# Designing an antibody Fv against bacterial D-aminoacyl-tRNA deacylase

Target, D-aminoacyl-tRNA deacylase: MKIVVQRSLQSSVTVNNEVVGTIPKGMVLLVCMEKSDTDQSVQKAAEKILNLRIFSDSEGRMNENISKSGGEILAVSQFTLSWPGKKGNRPSFDNSMEPELANNFFEKFCNLLERSIVVKKGIFGENMQVTIGNDGPVTFFLEF

Starting Fv, with heavy and light chains each numbered sequentially: VH: EVQLVESGGGLVQPGGSLRLSCAASEFTFSDYLMSWVRQAPGKGLEWVSVIAIAGQTKYADSVKGRFTISRDSSKNTLYLQMNSLRAEDTAVYYCARADLLDGMDYWGQGTLVTVSS VL: DIQMTQPPSPLFASVGDRVTITCRASQSILLMLAWYQQKPGKAPKLLIYKADTLQSGVPSRFSGSGSETEFTLTISSLQPDDFATYYCQQYLTLRDTFGQGTKVEIK

Predicted complex (target, then binder):
């Protein structure tokens, strides 16, 4: 399971020129479900995301998690992260989980986050325009 | 020690109202999921309602539209406003705390609500 | 909603027995399952969360296993203090649900 995490100010997802999800601040997550992913992968990822200490404290240090900062999550499915990019110039997504199962795992991941944080989502499988107000910038690539 | 103390239970007629309170000590409510769980006499546990850390609320279908969960962070107190009470609402009502992805680690001792004419 | 099913009560056992209690979810709940013990007139007590993680202060004779839809609570050697009712709970969604409970009674 691969996630790109971006610390965010205003961010949104647009489908067919209509905003379908928006957050004022928090994290944007670009999430890829892979063929080898299990329930444990999803659970470990949710725990990591909720506990990441990437938000500023009163002294300007990255010490607070998203709950403490009052942030929200914009989660977007991104199967193209499954390409390692080591060979050739035409991307291949053979390690990406089958779409129906990937949607099911993506929804479970979001359900775990929603226990603690407001989560906004794109529309699975649609062409999306994602506007990301990266705050910092601060970006991480995480694998589970 | 973490403690949860429920109060506000009692005998009420069908159609009546009660407000349950749950006072917390040694932790801040807004840092945890807080739930109401009930148990009718001789029956199992039934989830009633939750308020999540960010303030989202959910209700069991059996109580939706009649019950309202809320919290007052200044008093560190959880509430359950129960309106249009029915005989089926007769139960011991527990408040419970849960951390992020954990189970309900602390429970109150419960308060009895009896709905009878 | 996600329904949780436990075997009918009671389950009869003797001190020293290995006791297993099963719990089945109507759909996958990942590892988001907790086990509770309840004695008459008392609040439930958390035993296990995340399917297999022992809550602090719970004796090591308790263990949990399973994933997705099928879960098991095991008591390796039943003690007198373990005669109680046991509930499973899913907490994948904010709309939590409990099993019906399994009462362990003296044989």
């Amino acid at each position: 399971m691969k996630i790109v995490v971006q610390r965010s100010l205003q961010s949104s997802v647009t489908v067919n020129n209509e905003v379908v999800g928006t957050i004022p601040k928090g994290m944007v997550l670009l999430v890829c479900m892979e063929k080898s992913d299990t329930d444990q992968s999803v659970q470990k990822a949710a725990e990591k995301i909720l506990n990441l200490r990437i938000f500023s404290d009163s002294e300007g240090r990255m010490n607070e998690n998203i709950s403490k900062s009052g942030g929200e999550i914009l989660a977007v499915s991104q199967f193209t992260l499954s390409w390692p990019g080591k060979k050739g110039n035409r991307p291949s997504f053979d390690n990406s989980m089958e779409p129906e199962l990937a949607n099911n795992f993506f929804e479970k991941f979001c359900n775990l986050l929603e226990r603690s944080i407001v989560v906004k989502k794109g529309i699975f499988g649609e062409n999306m325009q994602v506007t990301i107000g990266n705050d910092g910038p601060v970006t991480f690539f995480l694998e589970f | 020690e973490v403690q949860l103390v429920e109060s506000g239970g009692g005998l009420v007629q069908p159609g009546g109202s009660l407000r349950l309170s749950c006072a917390a000590s040694e932790f801040t409510f807004s840092d945890y999921l807080m739930s109401w769980v009930r148990q009718a006499p001789g029956k199992g546990l039934e989830w009633v309602s939750v308020i999540a850390i960010a303030g989202q609320t959910k209700y069991a279908d059996s109580v939706k539209g009649r019950f309202t969960i809320s919290r007052d962070s200044s008093k560190n107190t959880l509430y359950l406003q129960m309106n249009s009470l029915r005989a089926e609402d007769t139960a011991v009502y527990y408040c419970a705390r849960a951390d992020l992805l954990d189970g309900m680690d602390y429970w109150g001792q419960g308060t009895l609500v009896t709905v009878s004419s | 909603d996600i329904q949780m099913t436990q075997p009918p009560s009671p389950l009869f056992a003797s001190v020293g027995d290995r006791v297993t209690i099963t719990c089945r979810a109507s759909q996958s709940i990942l590892l988001m399952l907790a086990w509770y013990q309840q004695k008459p007139g008392k609040a439930p007590k958390l035993l296990i969360y995340k399917a297999d993680t022992l809550q602090s202060g719970v004796p090591s004779r308790f263990s949990g296993s399973g994933s997705e839809t099928e879960f098991t609570l095991t008591i390796s050697s039943l003690q007198p203090d373990d005669f109680a009712t046991y509930y499973c709970q899913q907490y994948l969604t904010l709309r939590d649900t409990f099993g019906q409970g399994t009462k362990v009674e003296i044989k």

Every structure and outcome here is computationally predicted, not measured.

## Light p.Leu92Tyr + p.Leu94Pro

Light p.Leu92Tyr + p.Leu94Pro performs in silico about like the parent sequence, meaning the best design so far, and is set aside. Tyr92 keeps leucine's contacts with target Asn111 and Leu112, reaches Lys108 and hydrogen-bonds to Asn111. However, Pro94 only grazes target Arg115, where leucine rested, and hydrogen bonds disappear elsewhere. Gains and losses may cancel.

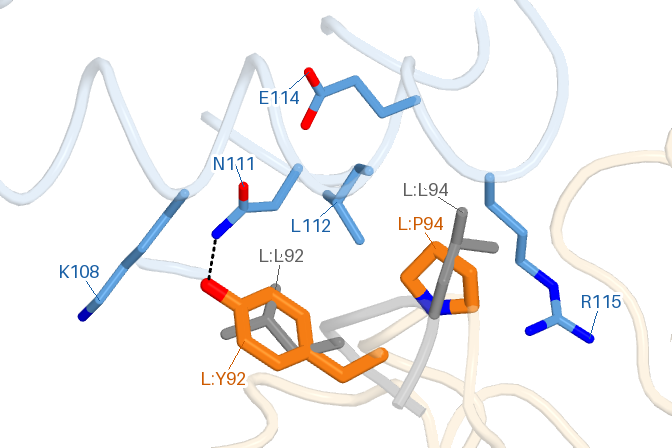
Light p.Leu92Tyr + p.Leu94Pro near target Lys108, Asn111, Leu112 and Arg115, with old side chains gray, new ones orange and target residues blue. Only one of the repeated predictions is pictured each time, with dashes for its possible hydrogen bonds; the description keeps to bonds found in a majority of the models.

## Light p.Thr93His

Light p.Thr93His is computed to be neutral. Threonine lies just within reach of target Asn111 and Arg115, whereas histidine leans on Asn111 and hydrogen-bonds to it. An added hydrogen bond need not help, perhaps because it replaces bonds to water.

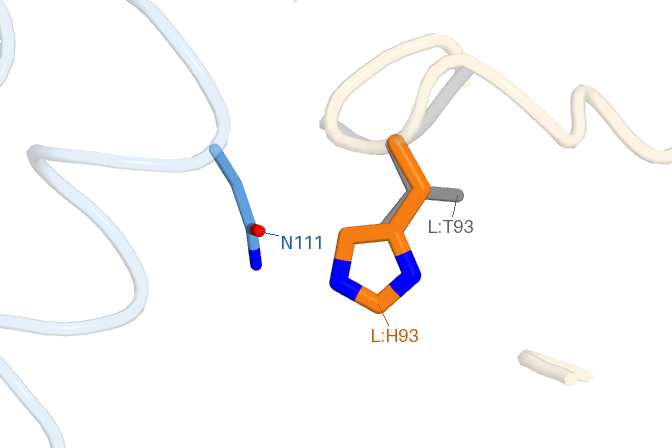
Light p.Thr93His beside target Asn111.

## Light p.Thr93Lys

With light p.Thr93Lys, the prediction again stays level. Lysine also makes fuller contact with target Asn111 than threonine does, suggesting that this contact adds little. Thr93 stays.

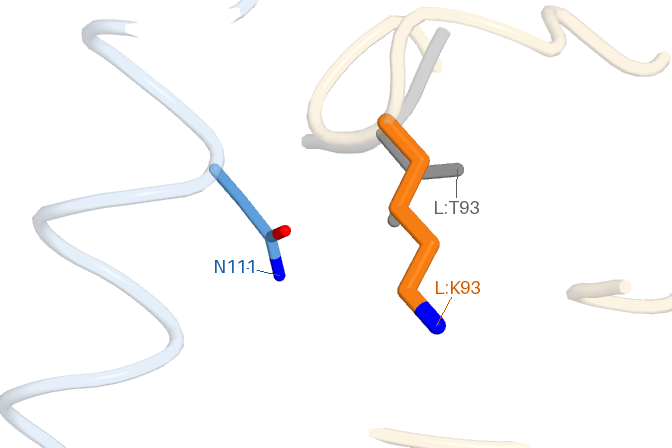
Light p.Thr93Lys beside target Asn111.

## Heavy p.Asp102Asn

The heavy p.Asp102Asn mutant roughly matches the parent sequence in silico and is not kept. Both aspartate and asparagine merely brush target Arg115, so the negative charge at this CDR-H3 position seems to matter little.

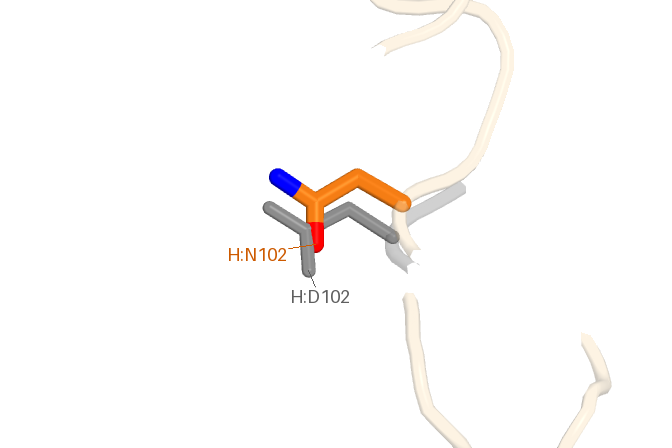
Heavy p.Asp102Asn, with no target residue close enough to draw.

## Light p.Lys50Arg

Light p.Lys50Arg makes no appreciable computed difference. Arginine preserves the salt bridge from CDR-L2 to target Glu47, so either positive side chain appears to serve. Lysine remains.

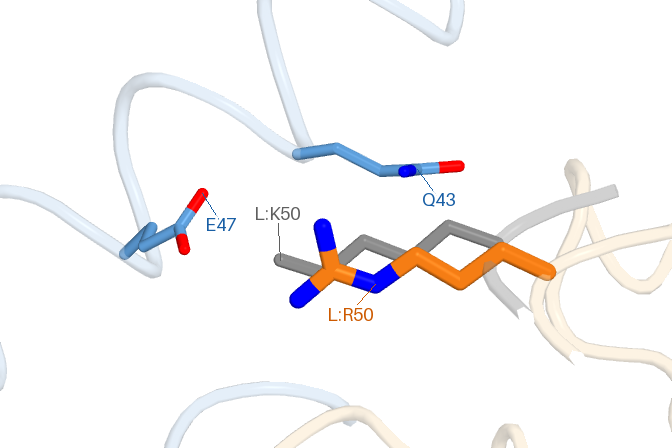
Light p.Lys50Arg near target Gln43 and Glu47.

## Heavy p.Leu101Arg + light p.Ser28Tyr

Together, heavy p.Leu101Arg + light p.Ser28Tyr are computed to be neutral, and neither is retained. Heavy Leu101 lies against target Glu47 and Leu112. Arginine instead forms a salt bridge with Glu47 while light Lys50 loses its own, so the glutamate simply switches partners. Light Tyr28 trades serine's hydrogen bond to target Lys108 for packing against it.

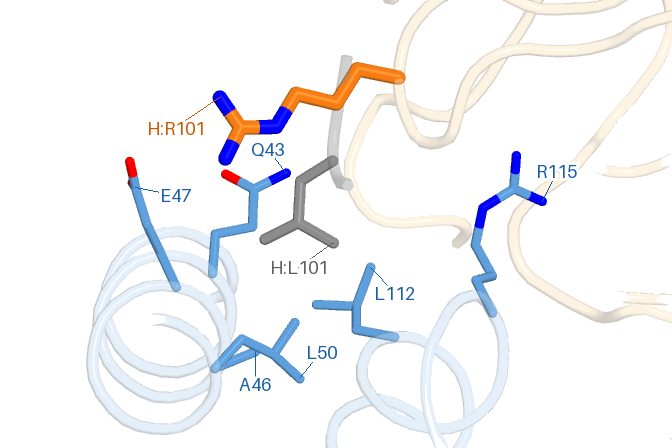
Heavy p.Leu101Arg among target Glu47, Leu50, Leu112 and Arg115.

## Light p.Lys50Tyr

Light p.Lys50Tyr underperforms the parent sequence in silico and is dropped. Tyrosine contacts and hydrogen-bonds to target Gln43, but the salt bridge to target Glu47 goes, as does light Leu31's contact with Gln43. Since arginine is tolerated here, positive charge is probably what tyrosine lacks.

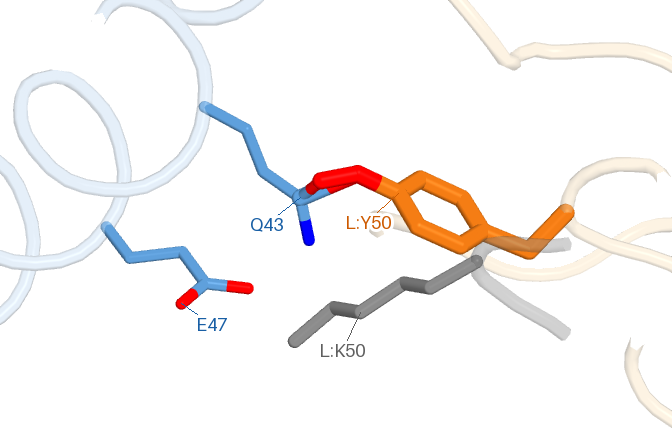
Light p.Lys50Tyr near target Gln43 and Glu47.

## Heavy p.Leu100Gln

Heavy p.Leu100Gln outperforms the parent sequence by a wide margin in silico and replaces it. The local contacts do not explain the gain: both residues touch target Leu50 and make a backbone hydrogen bond with target Arg115. Elsewhere, heavy Ala54 meets target Ile117 and light Glu68 gains a backbone hydrogen bond with target Asp39, while light Leu30 leaves target Leu112. Glutamine may suit a partly polar site, since its methylene groups can pack while its amide remains free to hydrogen-bond.

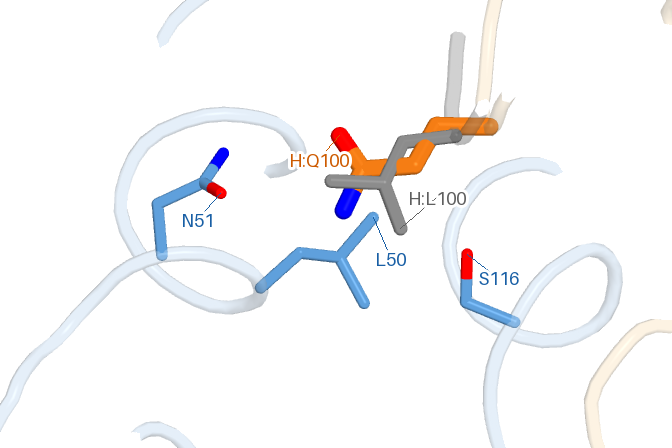
Heavy p.Leu100Gln near target Leu50, Asn51 and Ser116.

## Light p.Tyr91Asp + p.Leu92Tyr

Light p.Tyr91Asp + p.Leu92Tyr is computed to be strongly unfavorable and is discarded. Asp91 keeps the backbone hydrogen bond with target Arg115 but loses the ring's packing against it, and no salt bridge appears in exchange. Tyr92 again adds a hydrogen bond to target Asn111. Removing an aromatic face from beside arginine is a plausible cost, but this mutant cannot separate the two changes.

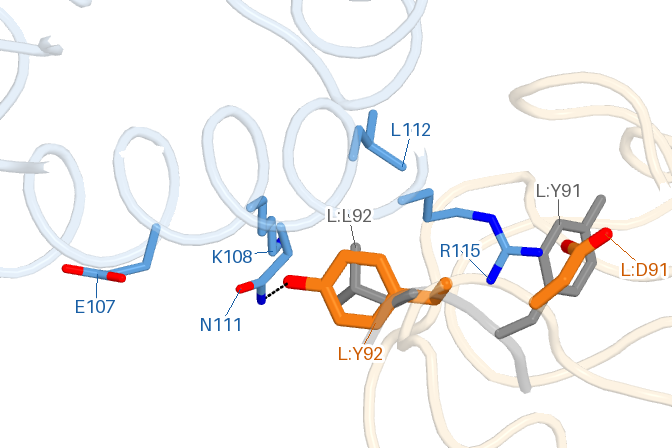
Light p.Tyr91Asp + p.Leu92Tyr near target Lys108, Asn111, Leu112 and Arg115.

## Light p.Asp96Ser

Light p.Asp96Ser is computed to be favorable and joins the parent sequence. Asp96 forms a salt bridge with target Arg115 in the starting design, but by now hardly reaches it. Serine makes no consistent target contact, so contacts leave the gain unexplained. One possibility is that a poorly paired charge is costly to shield from water.

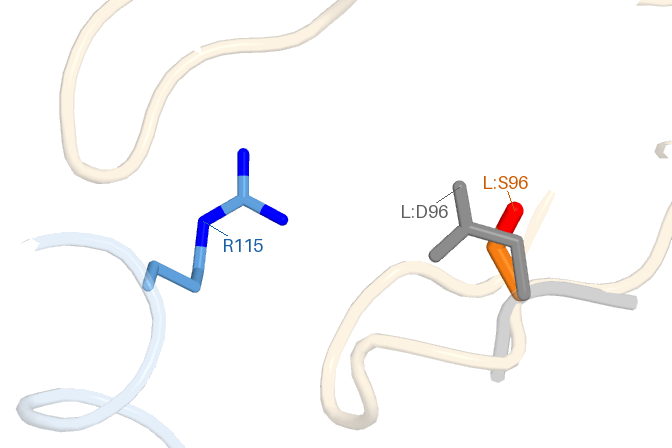
Light p.Asp96Ser near target Arg115.

## Heavy p.Gln56Lys

Heavy p.Gln56Lys comes out about even in silico, so glutamine stays. In CDR-H2, Gln56 hydrogen-bonds to the backbone of target Glu114 and Ile117 and rests against Val118. Lysine exchanges these for packing and a salt bridge with Glu114, apparently a fair trade.

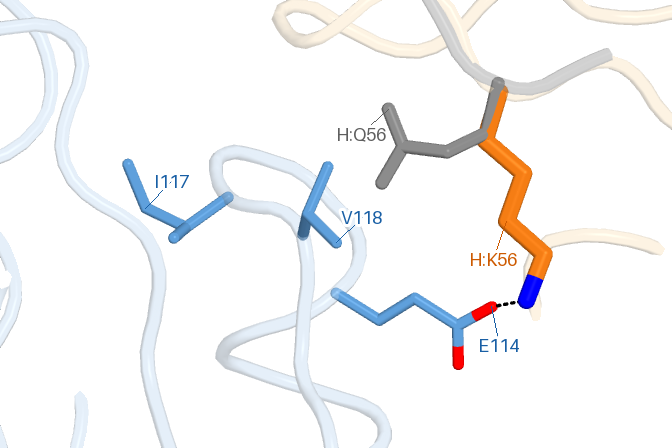
Heavy p.Gln56Lys near target Glu114, Ile117 and Val118.

## Heavy p.Ile53Tyr

The heavy p.Ile53Tyr mutant greatly underperforms in silico and is not carried forward. Tyrosine still touches target Ser116, but isoleucine's main-chain hydrogen bond to the backbone of target Arg115 is lost. Heavy Ala54 also parts from target Ile117, heavy Gln100 from target Leu50, and light Leu31 from target Asp39. Such scattered losses suggest that the larger ring disturbs how the whole Fv sits.

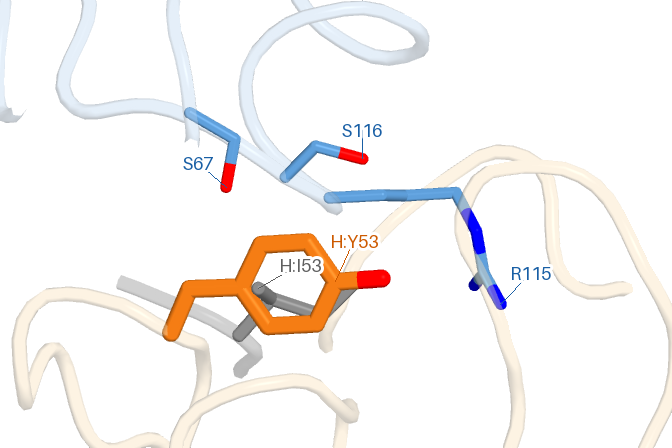
Heavy p.Ile53Tyr near target Ser67, Arg115 and Ser116.

## Heavy p.Met104Phe + light p.Leu30Asn

Heavy p.Met104Phe + light p.Leu30Asn outperforms the parent sequence in silico, and both changes are kept. In CDR-L1, Leu30 lies against target Asp39, Val42 and Lys108. Asparagine stays against Asp39 and hydrogen-bonds to its backbone and side chain, as well as to target Gln43. An amide, which both donates and accepts hydrogen bonds, seems well suited to this polar patch. Neither residue at heavy 104 contacts the target consistently, but phenylalanine could act within the Fv, so the credit cannot be assigned to either change.

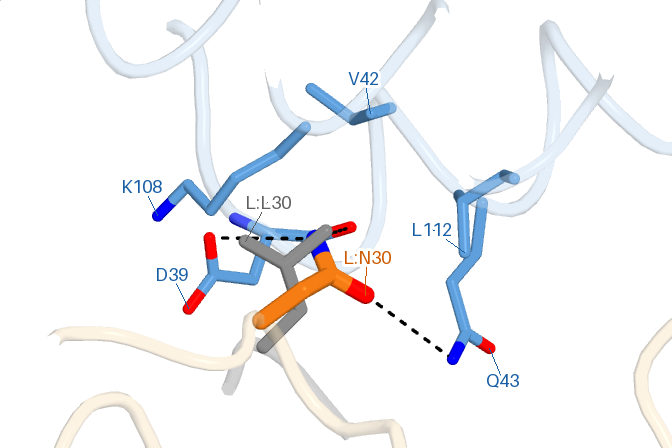
Light p.Leu30Asn near target Asp39, Val42, Gln43 and Lys108.

## Light p.Leu92Phe

Light p.Leu92Phe is computed to be highly unfavorable, and leucine stays. Phenylalanine retains the contacts with target Lys108, Asn111 and Leu112, even adding a backbone hydrogen bond with Asn111. The losses fall on the heavy chain: Leu33 leaves target Arg115, while Ile53 and Ala54 lose their main-chain bonds to target Arg115 and Ser116, respectively. The ring may shift the Fv, although tyrosine here was tolerated alongside light Pro94, so any penalty for bulk seems to depend on context.

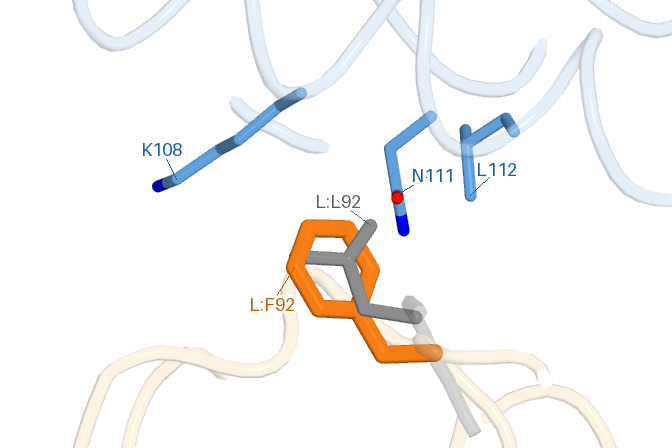
Light p.Leu92Phe near target Lys108, Asn111 and Leu112.

## Light p.Asn30Tyr

With light p.Asn30Tyr, the mutant underperforms severely in silico and is rejected. Tyrosine restores leucine-like packing against target Asp39, Val42 and Lys108 but gives up asparagine's hydrogen bonds. Light Ser28 also loses its bond to target Lys108, and light Leu92 separates from target Lys108 and Asn111. Heavy Phe104 is unchanged, which supports the idea that a compact polar residue at light 30 matters in its own right.

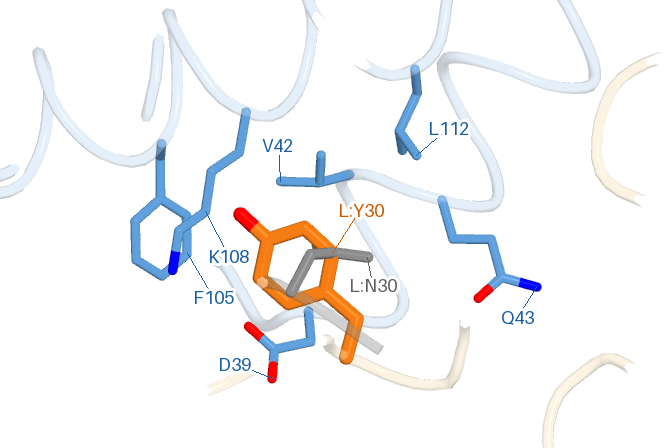
Light p.Asn30Tyr near target Asp39, Val42, Gln43 and Lys108.

## Light p.Leu94Glu

Light p.Leu94Glu is computed to be very unfavorable and is left out. Leucine touches both target Glu114 and Arg115, whereas glutamate touches only Glu114. Proline also weakened the Arg115 contact, in a double mutant with no net penalty, so placing like charges together is the likelier problem.

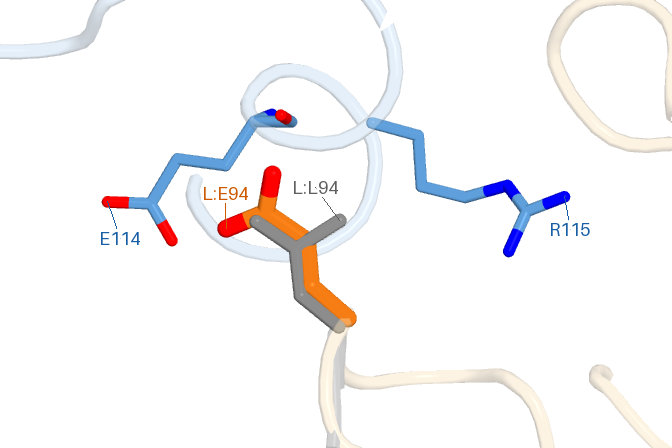
Light p.Leu94Glu near target Glu114 and Arg115.

## Heavy p.Leu100Gln + p.Met104Phe + light p.Leu30Asn + p.Asp96Ser

The best design carries these four changes. It far outperforms the starting Fv in silico, and its interface is predicted with confidence.

Final sequence: VH: EVQLVESGGGLVQPGGSLRLSCAASEFTFSDYLMSWVRQAPGKGLEWVSVIAIAGQTKYADSVKGRFTISRDSSKNTLYLQMNSLRAEDTAVYYCARADQLDGFDYWGQGTLVTVSS VL: DIQMTQPPSPLFASVGDRVTITCRASQSINLMLAWYQQKPGKAPKLLIYKADTLQSGVPSRFSGSGSETEFTLTISSLQPDDFATYYCQQYLTLRSTFGQGTKVEIK

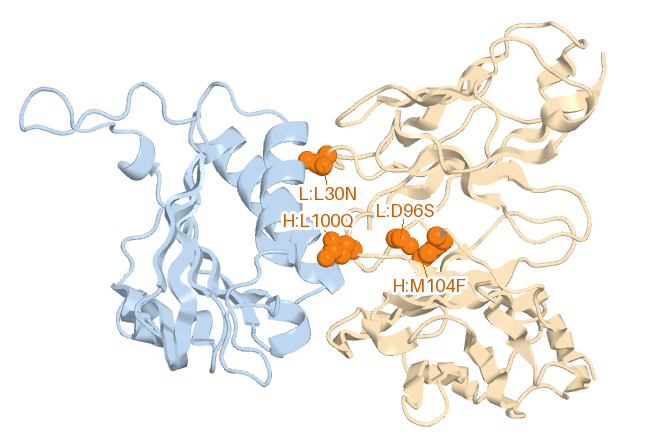
The final complex, with the target pale blue, the binder pale orange and side chains that differ from the start as orange spheres.

## What this target wants from a binder

The predictions favor surrounding target Arg115 with packing groups and backbone hydrogen bonds. Heavy Leu33 and Ala52 and light Tyr91 and Leu94 supply the packing, while heavy Ile53 and Ala54 pair with the target's backbone at Arg115 and Ser116. Nearby, small neutral serine is preferred to aspartate at light 96.

They also favor amides at heavy 100, where glutamine touches target Leu50 and hydrogen-bonds to Asn51 in the final model, and probably at light 30, facing target Asp39 and Gln43. Light 50 does best with lysine or arginine opposite target Glu47. Heavy Phe104 is retained, though its own contribution is unknown.

The predictions argue against tyrosine at heavy 53 or light 30, phenylalanine at light 92, glutamate at light 94, and light Asp91 combined with Tyr92. Added hydrogen bonds to target Asn111 bring no computed gain, so a new contact is best judged together with what the rest of the interface gives up.